Study Guide: Substitutions in a Minibinder Against a DUF424 Domain-Containing Protein

The target is a DUF424 domain-containing protein from Archaea.

Target sequence: MIYLKINKTEQNEIIALCDSNLIGKSFSEKDLNLDVNERFYKGDVLDEDKIVKILMNARNINIVGEEAMRLAVKHNIVEKENIIKIKNIPHSIIFEI

Starting binder, which is the first running best: MDILLFLLRLMFRLAKEGKSRKEIKKEIDEYFEEFKKEEDDDKEDEKEAAKEFVYQLVDIVPN

This is the structural model for those sequences.
């Protein structure tokens, strides 16, 4: 199950896409840290076609987890080269300046 | 001013200067505290979301 959260700033949006089973967990490996806090990541459960529509129109996207990442790679939202793993949890961030 | 764009530009400038991840996070924290002092409190969620996004980006971008 995947959560999608829209985090708004004054002029921008940040989309957080996250596997639901990761909510509230923290992962650390060497100097890398991943905190899957509810405030940023706990959003709505949407069907895949709605998720893809939102992601394709977004500039700033934070993706965490195997399910969320598989969906993002399937629809060419994320390139595999831009995925890191922290305690075997895949994480990727897309942004535009 | 949009805090997301400001923090993104700050992070890239510091990375280009050769700062470590720890140093970049420290500077983001310092600027974020200055923003909190100078802005009203009703935009706290926006500020925290922008900081969270950029903070996590620091961990992903290679040196």
């Amino acid at each position: 199950m995947i959560y999608l959260k829209i985090n708004k700033t004054e002029q921008n949006e940040i989309i957080a896409l996250c596997d639901s089973n990761l909510i509230g967990k923290s992962f650390s490996e060497k100097d890398l840290n991943l905190d899957v806090n509810e405030r940023f990541y706990k959003g709505d459960v949407l069907d895949e076609d709605k998720i893809v529509k939102i992601l394709m129109n977004a500039r700033n996207i934070n993706i965490v987890g195997e399910e969320a990442m598989r969906l993002a790679v399937k629809h060419n939202i994320v390139e595999k080269e831009n995925i890191i793993k922290i305690k075997n949890i895949p994480h990727s961030i897309i942004f535009e300046i | 001013m949009d805090i997301l764009l400001f923090l993104l530009r700050l992070m890239f400038r510091l990375a280009k200067e050769g700062k470590s991840r720890k140093e970049i996070k420290k500077e983001i924290d310092e600027y974020f505290e200055e923003f909190k002092k100078e802005e009203d409190d009703d935009k706290e969620d926006e500020k925290e979301a922008a900081k969270e996004f950029v903070y996590q980006l620091v961990d992903i971008v290679p040196n």

Every structure and every binding outcome below was computed, not measured.

1. Q: If the Q56N variant were made, would it lose grip on the target?

A: No, its grip is predicted to tighten, and N56 is carried forward. Position 56 is in the binder's helix 3. Q56 hydrogen-bonds to the target's Y41, N62 and H91 and packs against H91. N56, one carbon shorter with the same amide group, keeps the bond to Y41 and the packing on H91 but loses the other two bonds. Fewer listed bonds accompany a better prediction, so the contacts do not explain this result.

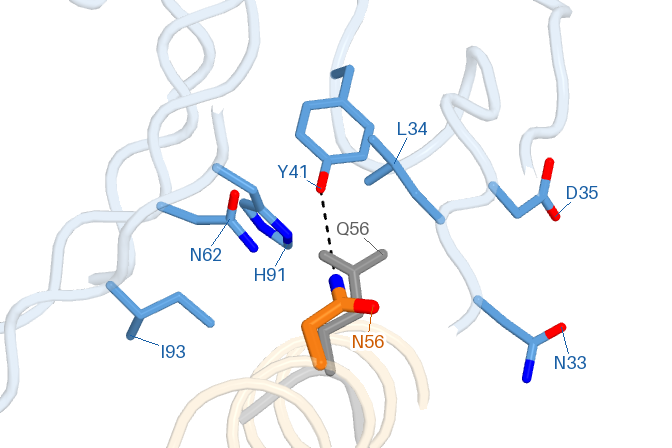
Close-up of Q56N, with the old side chain in gray, the new one in orange and the target's N33, L34, D35, Y41, N62, H91 and I93 in blue. Dashes in these pictures mark polar contacts in a single prediction; the description keeps to bonds found in a majority of the models.

2. Q: How does the R21Y variant stack up against the running best on binding?

A: Behind it, by prediction, so R21 stays. This residue is in the binder's helix 2, where its positive charge forms a salt bridge with the target's D31 and its side chain packs on L32. Y21 has no salt bridge and only grazes L32. A likely reason is charge: tyrosine is neutral and cannot replace arginine's attraction to an aspartate.

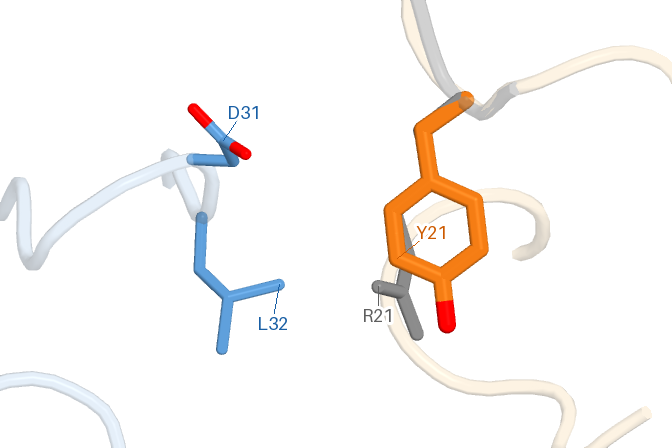
Close-up of R21Y with the target's D31 and L32.

3. Q: Is it correct to say that the F53L variant outperforms the running best in binding the target?

A: Incorrect; it is predicted to underperform by a wide margin, and F53 is kept. F53 is in the middle of the binder's helix 3 and packs against the target's I14, F40, N60, I61, N62, I93 and F95. With L53, the model cannot place the complex reliably, so there are no new contacts to compare. Leucine is greasy too, but it is smaller and has no aromatic ring, so it probably fills this broad site less well.

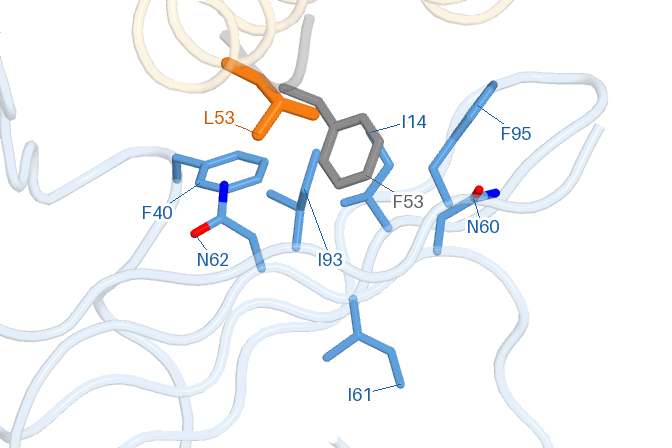
Close-up of F53L with the target's I14, F40, N60, I61, N62, I93 and F95.

4. Q: What's the effect of F12L plus E46H on binding to the target?

A: Positive, by prediction; both substitutions are carried forward. In helix 1, L12 packs on the target's F95 and I97 just as F12 did, and nearby L8 now reaches F95 as well. In helix 3, E46 packs on T9 and hydrogen-bonds to the backbone of E10; H46 gives up that bond and packs on K8 and T9. Removing a negative charge from beside the target's acidic E10 may help, but the two substitutions came together, so neither can be credited alone.

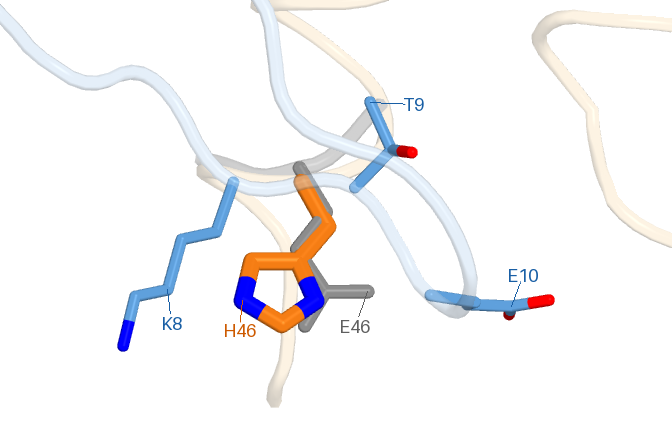
Close-up of E46H with the target's K8, T9 and E10.

5. Q: If the L5I plus F53L variant were made, would it lose grip on the target?

A: Yes, its grip is predicted to loosen greatly, and the running best is unchanged. L5, in helix 1, only grazes the target's N12, E96 and I97, while F53 has the same wide set of packing contacts as before. The variant gets no dependable predicted pose, so neither new side chain can be assessed by its contacts. F53L alone already gave a large loss, which probably accounts for much of this one; the effect of L5I stays unknown.

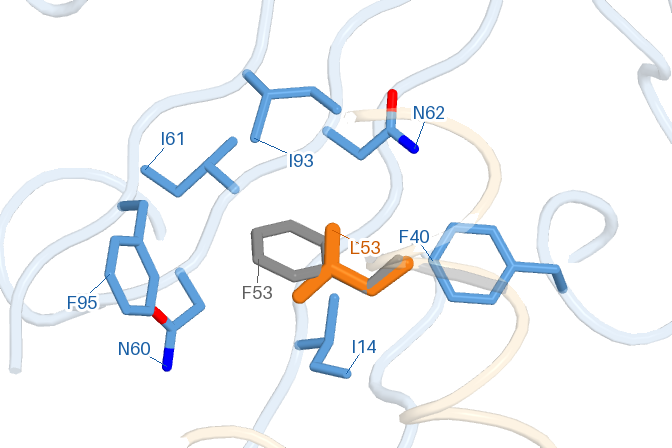
Close-up of F53L with the target's I14, F40, N60, I61, N62, I93 and F95.

6. Q: How does the L4Q plus F53Y variant stack up against the running best on binding?

A: Far behind it, by prediction, so L4 and F53 both stay. L4, in helix 1, packs on the target's T9, N12 and I14, and F53 also touches I14. Once again the model settles on no trustworthy pose. Both substitutions add polarity where the binder had greasy side chains, which may be the problem, but this variant cannot divide the blame between them.

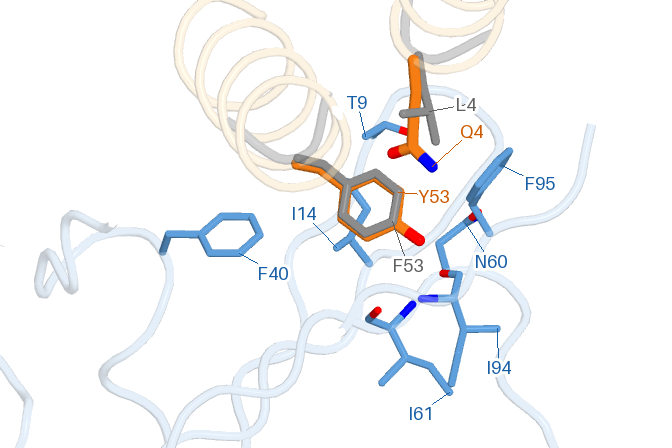
Close-up of F53Y and L4Q, with the variant laid onto the earlier design's pose and the target's T9, I14, F40, N60, I61, I94 and F95 drawn.

7. Q: Is it correct to say that the D45E variant outperforms the running best in binding the target?

A: Incorrect; performance is predicted to be on par, and D45 is retained. D45 is in the loop before helix 3 and forms a salt bridge with the target's R39. E45 has the same charge on a longer side chain, yet it makes no lasting contact with the target. Elsewhere, the binder's D2 comes close to E10, another negative charge. The level result suggests that the D45 salt bridge adds little on its own.

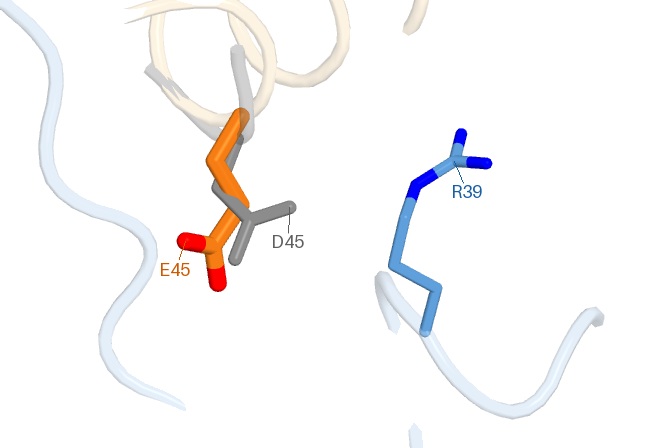
Close-up of D45E with the target's R39.

8. Q: What's the effect of L8F plus F53Y on binding to the target?

A: Negative, and strongly so by prediction; the running best stands. F8 keeps L8's packing on the target's F95 and I97. Y53 hydrogen-bonds to N60 and to the backbone of I94, but it no longer packs on F40, I61 or N62. Helix 1 also loses contacts: D2 to the backbone of Q11, L4 to I14, and L12 to I97. Tyrosine's polar hydroxyl probably suits this greasy site poorly, though L8F may share the blame.

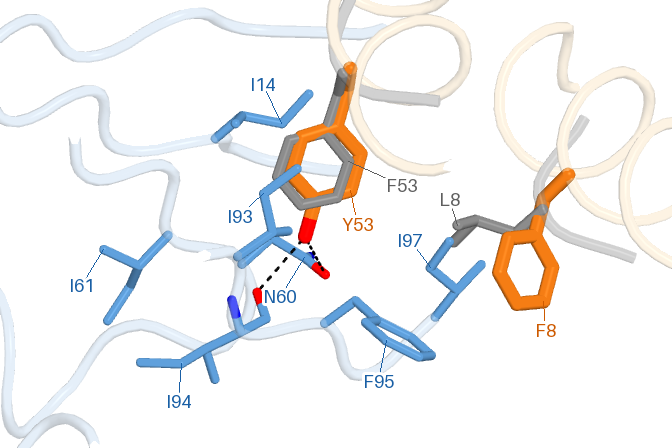
Close-up of F53Y and L8F with the target's I14, N60, I61, I93, I94, F95 and I97.

9. Q: If the L57A plus I60V variant were made, would it lose grip on the target?

A: No, its grip is predicted to tighten, and both substitutions are carried forward. Both positions are in helix 3. L57 packs on the target's I93 and F95, while the much smaller A57 only brushes them. V60 keeps all of I60's packing, on I84, H91, S92 and I93. Meanwhile the binder's M11 and V61 now pack on F95, and N56 packs on I93. Smaller side chains may leave room for these neighbors, but the two effects cannot be separated.

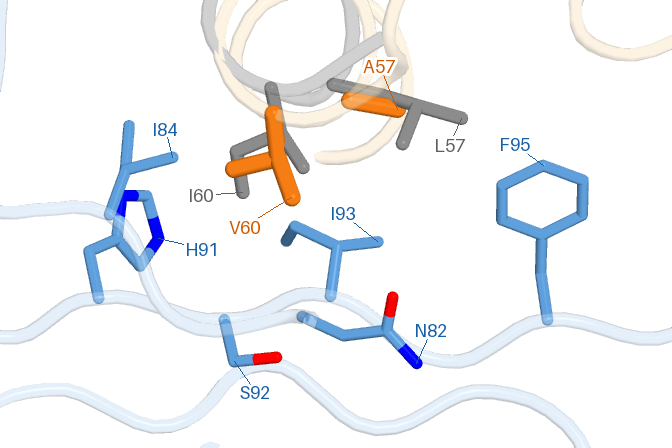
Close-up of I60V and L57A with the target's N82, I84, H91, S92, I93 and F95.

10. Q: How does the R21K plus N56Y variant stack up against the running best on binding?

A: Behind it, by prediction, so R21 and N56 stay. K21 is still positive but makes no steady contact, losing both the salt bridge with the target's D31 and the packing on L32. Y56 gives up N56's hydrogen bond to Y41; it packs on L34, H91 and I93 and bonds to the backbone of D35. The binder's A49 gains packing on F40 and A57 on F95, while D59 loses its bond to the backbone of N33. Losing R21's contacts probably contributes, since R21Y alone was also predicted worse; the share due to N56Y is unclear.

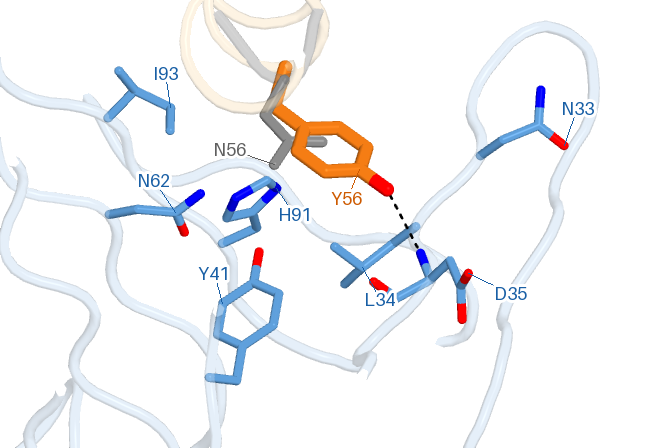
Close-up of N56Y with the target's N33, L34, D35, Y41, N62, H91 and I93.

11. Q: Is it correct to say that the E39Y plus F53P variant outperforms the running best in binding the target?

A: Incorrect; it is predicted to underperform badly, and neither substitution is kept. E39 is in the loop between helices 2 and 3, near the target's E10, which has the same charge. F53 remains the broad packing contact in helix 3. The variant has no reliable modelled pose. Proline lacks phenylalanine's large ring and tends to disrupt helices, so F53P is the likelier cause, but E39Y was not tested separately.

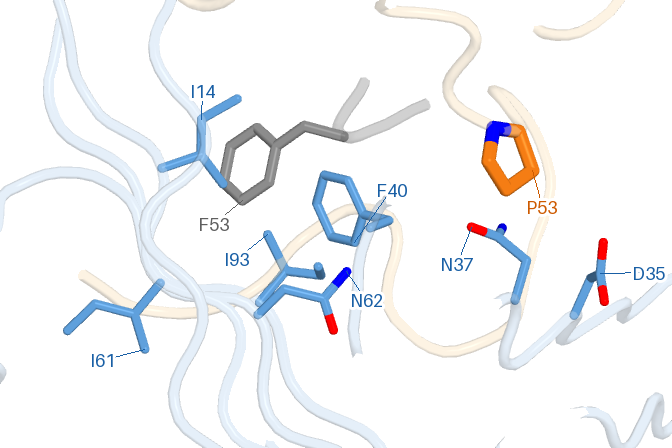
Close-up of F53P, with the variant laid onto the earlier design's pose and the target's I14, D35, N37, F40, I61, N62 and I93 drawn.

12. Q: What's the effect of E48S plus E52Q on binding to the target?

A: Neutral, by prediction, and the running best keeps both glutamates. In helix 3, S48 grazes the target's R39 just as E48 did. Q52 preserves E52's hydrogen bond to N37 and its packing on F40. There are small gains nearby: the binder's A49 packs on F40, N56 bonds to N62, and A57 packs on I93. Since glutamine is polar but uncharged, a negative charge at position 52 is probably not essential.

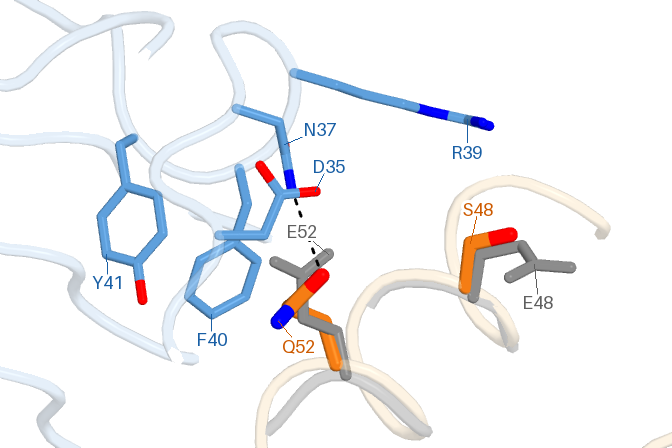
Close-up of E52Q and E48S with the target's D35, N37, R39, F40 and Y41.

13. Q: If the E44M plus E52Y variant were made, would it lose grip on the target?

A: Yes, its grip is predicted to loosen, so the running best stays as it is. Position 44 is in the loop before helix 3 and has no steady target contact with either residue. At position 52, Y52 packs on the target's N37 and F40 but loses E52's hydrogen bond to N37. That lost polar contact may explain the drop, though a contribution from E44M cannot be excluded.

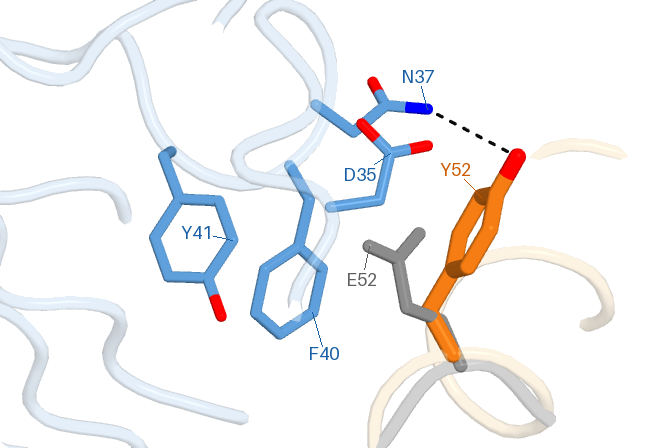
Close-up of E52Y with the target's D35, N37, F40 and Y41.

14. Q: How does the I3S plus A49N variant stack up against the running best on binding?

A: Ahead of it, by prediction, and both substitutions are carried forward. In helix 1, I3 has no steady target contact; S3 hydrogen-bonds to the target's E10 through both its side chain and its backbone. In helix 3, A49 only grazes the target, whereas N49 packs on N7 and bonds to R39 and to the backbone of K8. The binder's K47 also gains a salt bridge with E10. L4 trades N12 for N60, and F53 loses F40. Polar side chains probably suit this polar stretch better, though the pair's effects are not separated.

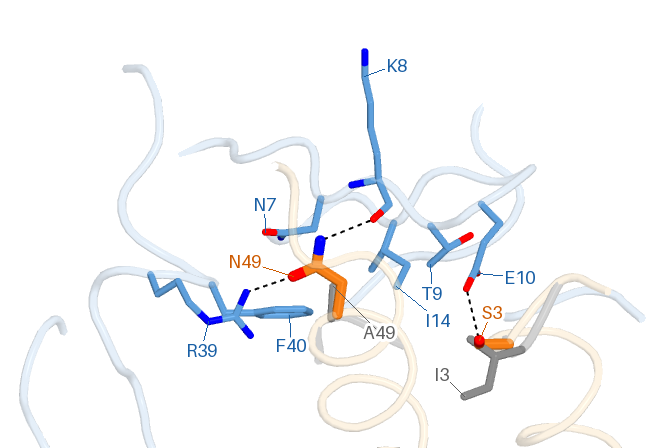
Close-up of A49N and I3S with the target's N7, K8, T9, E10, I14, R39 and F40.

15. Q: Is it correct to say that the E44A plus A57K variant outperforms the running best in binding the target?

A: Incorrect; it is predicted to underperform by a large margin, and neither substitution is kept. Position 44 again touches nothing steadily. K57 packs on the target's I93 and F95, more contact than A57 makes, and the binder's D45 and E48 both engage R39. However, N56 loses I93 and V61 loses F95. A charged lysine beside greasy I93 and F95 is a plausible cause, though E44A was changed at the same time.

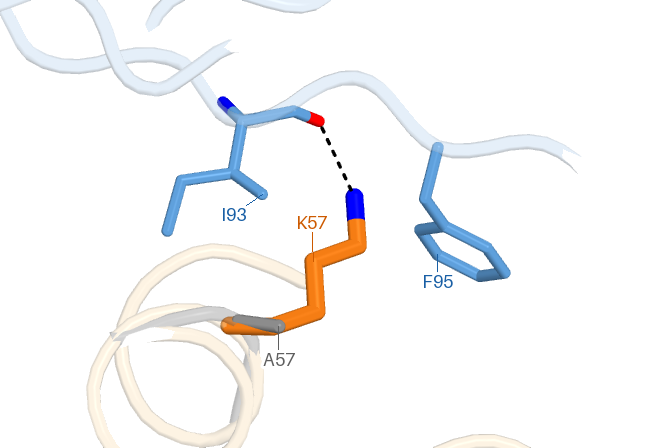
Close-up of A57K with the target's I93 and F95.

16. Q: What's the effect of D40P plus P62V on binding to the target?

A: Positive, by prediction, and both substitutions are carried forward. Position 40 is in the loop between helices 2 and 3, and position 62 is in the tail after helix 3. Neither touches the target before or after the change. Elsewhere, the binder's D45 forms a salt bridge with R39 and A57 packs on I93. These modest gains do not clearly explain the result, and neither substitution can be singled out.

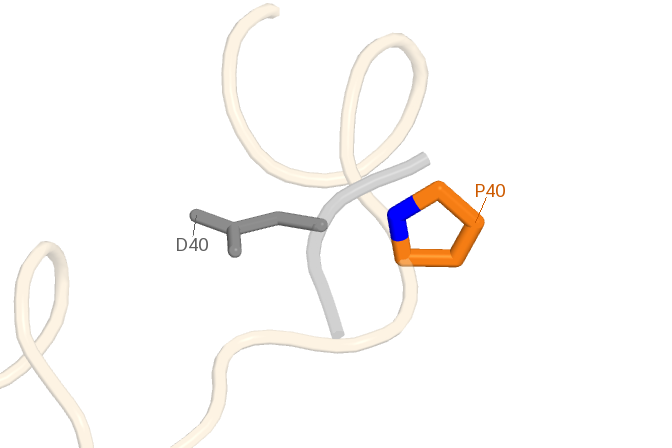
Close-up of D40P, with the old binder laid onto the new pose and no target residue close enough to be drawn.

17. Q: If the E39A plus K47I variant were made, would it lose grip on the target?

A: Yes, its grip is predicted to loosen greatly, and the running best is unchanged. E39 is near the target's E10, a like charge, while K47 in helix 3 forms a salt bridge with that same E10. The variant has no dependable modelled pose. Isoleucine cannot pair with a glutamate, so losing K47's charge is a plausible cause, but the two substitutions were not tested apart.

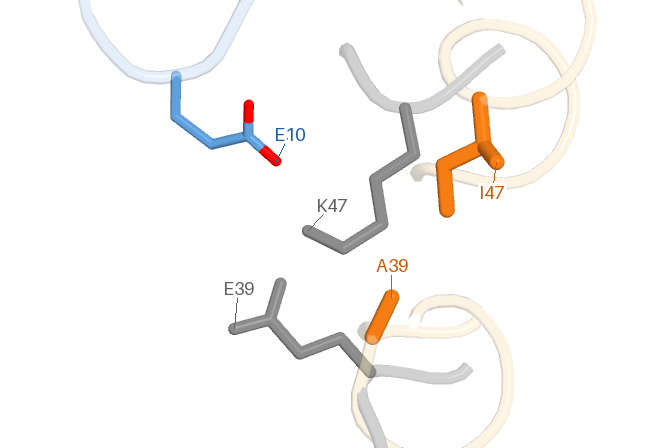
Close-up of K47I and E39A, with the variant laid onto the earlier design's pose and the target's E10 drawn.

The overall best is the variant that added D40P and P62V to the earlier gains. It is predicted to bind far better than the starting design, and its modelled interface is confident.

Final binder sequence: MDSLLFLLRLMLRLAKEGKSRKEIKKEIDEYFEEFKKEEPDDKEDHKENAKEFVYNAVDVVVN

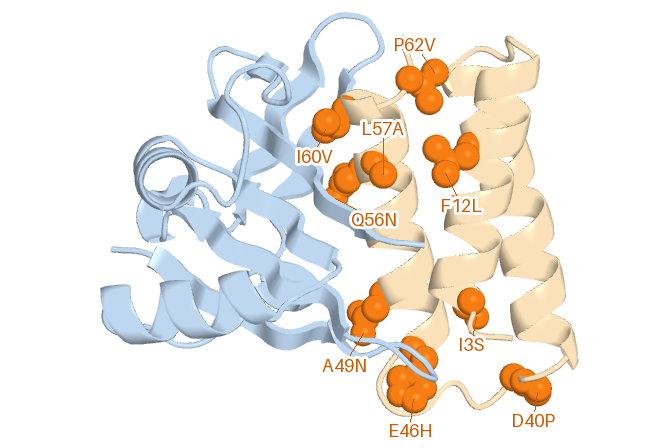
The whole final complex, with the target in pale blue, the binder in pale orange and the side chains that differ from the start as orange spheres.

What the predictions favor for this target

The center of the interface is F53, which packs on the target's I14, N60, I61, N62, I93 and F95. The predictions favor a large, aromatic, fully nonpolar side chain here. Leucine alone was far worse, and tyrosine and proline were far worse in combination with other changes.

Around that center, L4, L8 and L12 supply greasy packing from helix 1. Beside I93 and F95, the small A57 and the compact V60 arrived together in an improved variant. A lysine at 57 is best avoided, with some doubt because E44A accompanied it.

The target's polar stretch around N7, K8, E10 and R39 appears to welcome hydrogen-bonding and positively charged partners: S3, N49 and K47. Replacing K47 with a greasy residue looks risky, though that too was tested only alongside another change.

At the other edge, R21 is favored for its contacts with D31 and L32; tyrosine was worse, and lysine was worse when paired with N56Y. N56 is preferred over glutamine, while tyrosine there remains unresolved. Position 52 seems to need a polar group that can reach N37, whether glutamate or glutamine.

Finally, more contacts do not guarantee a better prediction: K57 gained packing and Y53 gained hydrogen bonds, yet both variants fell far behind.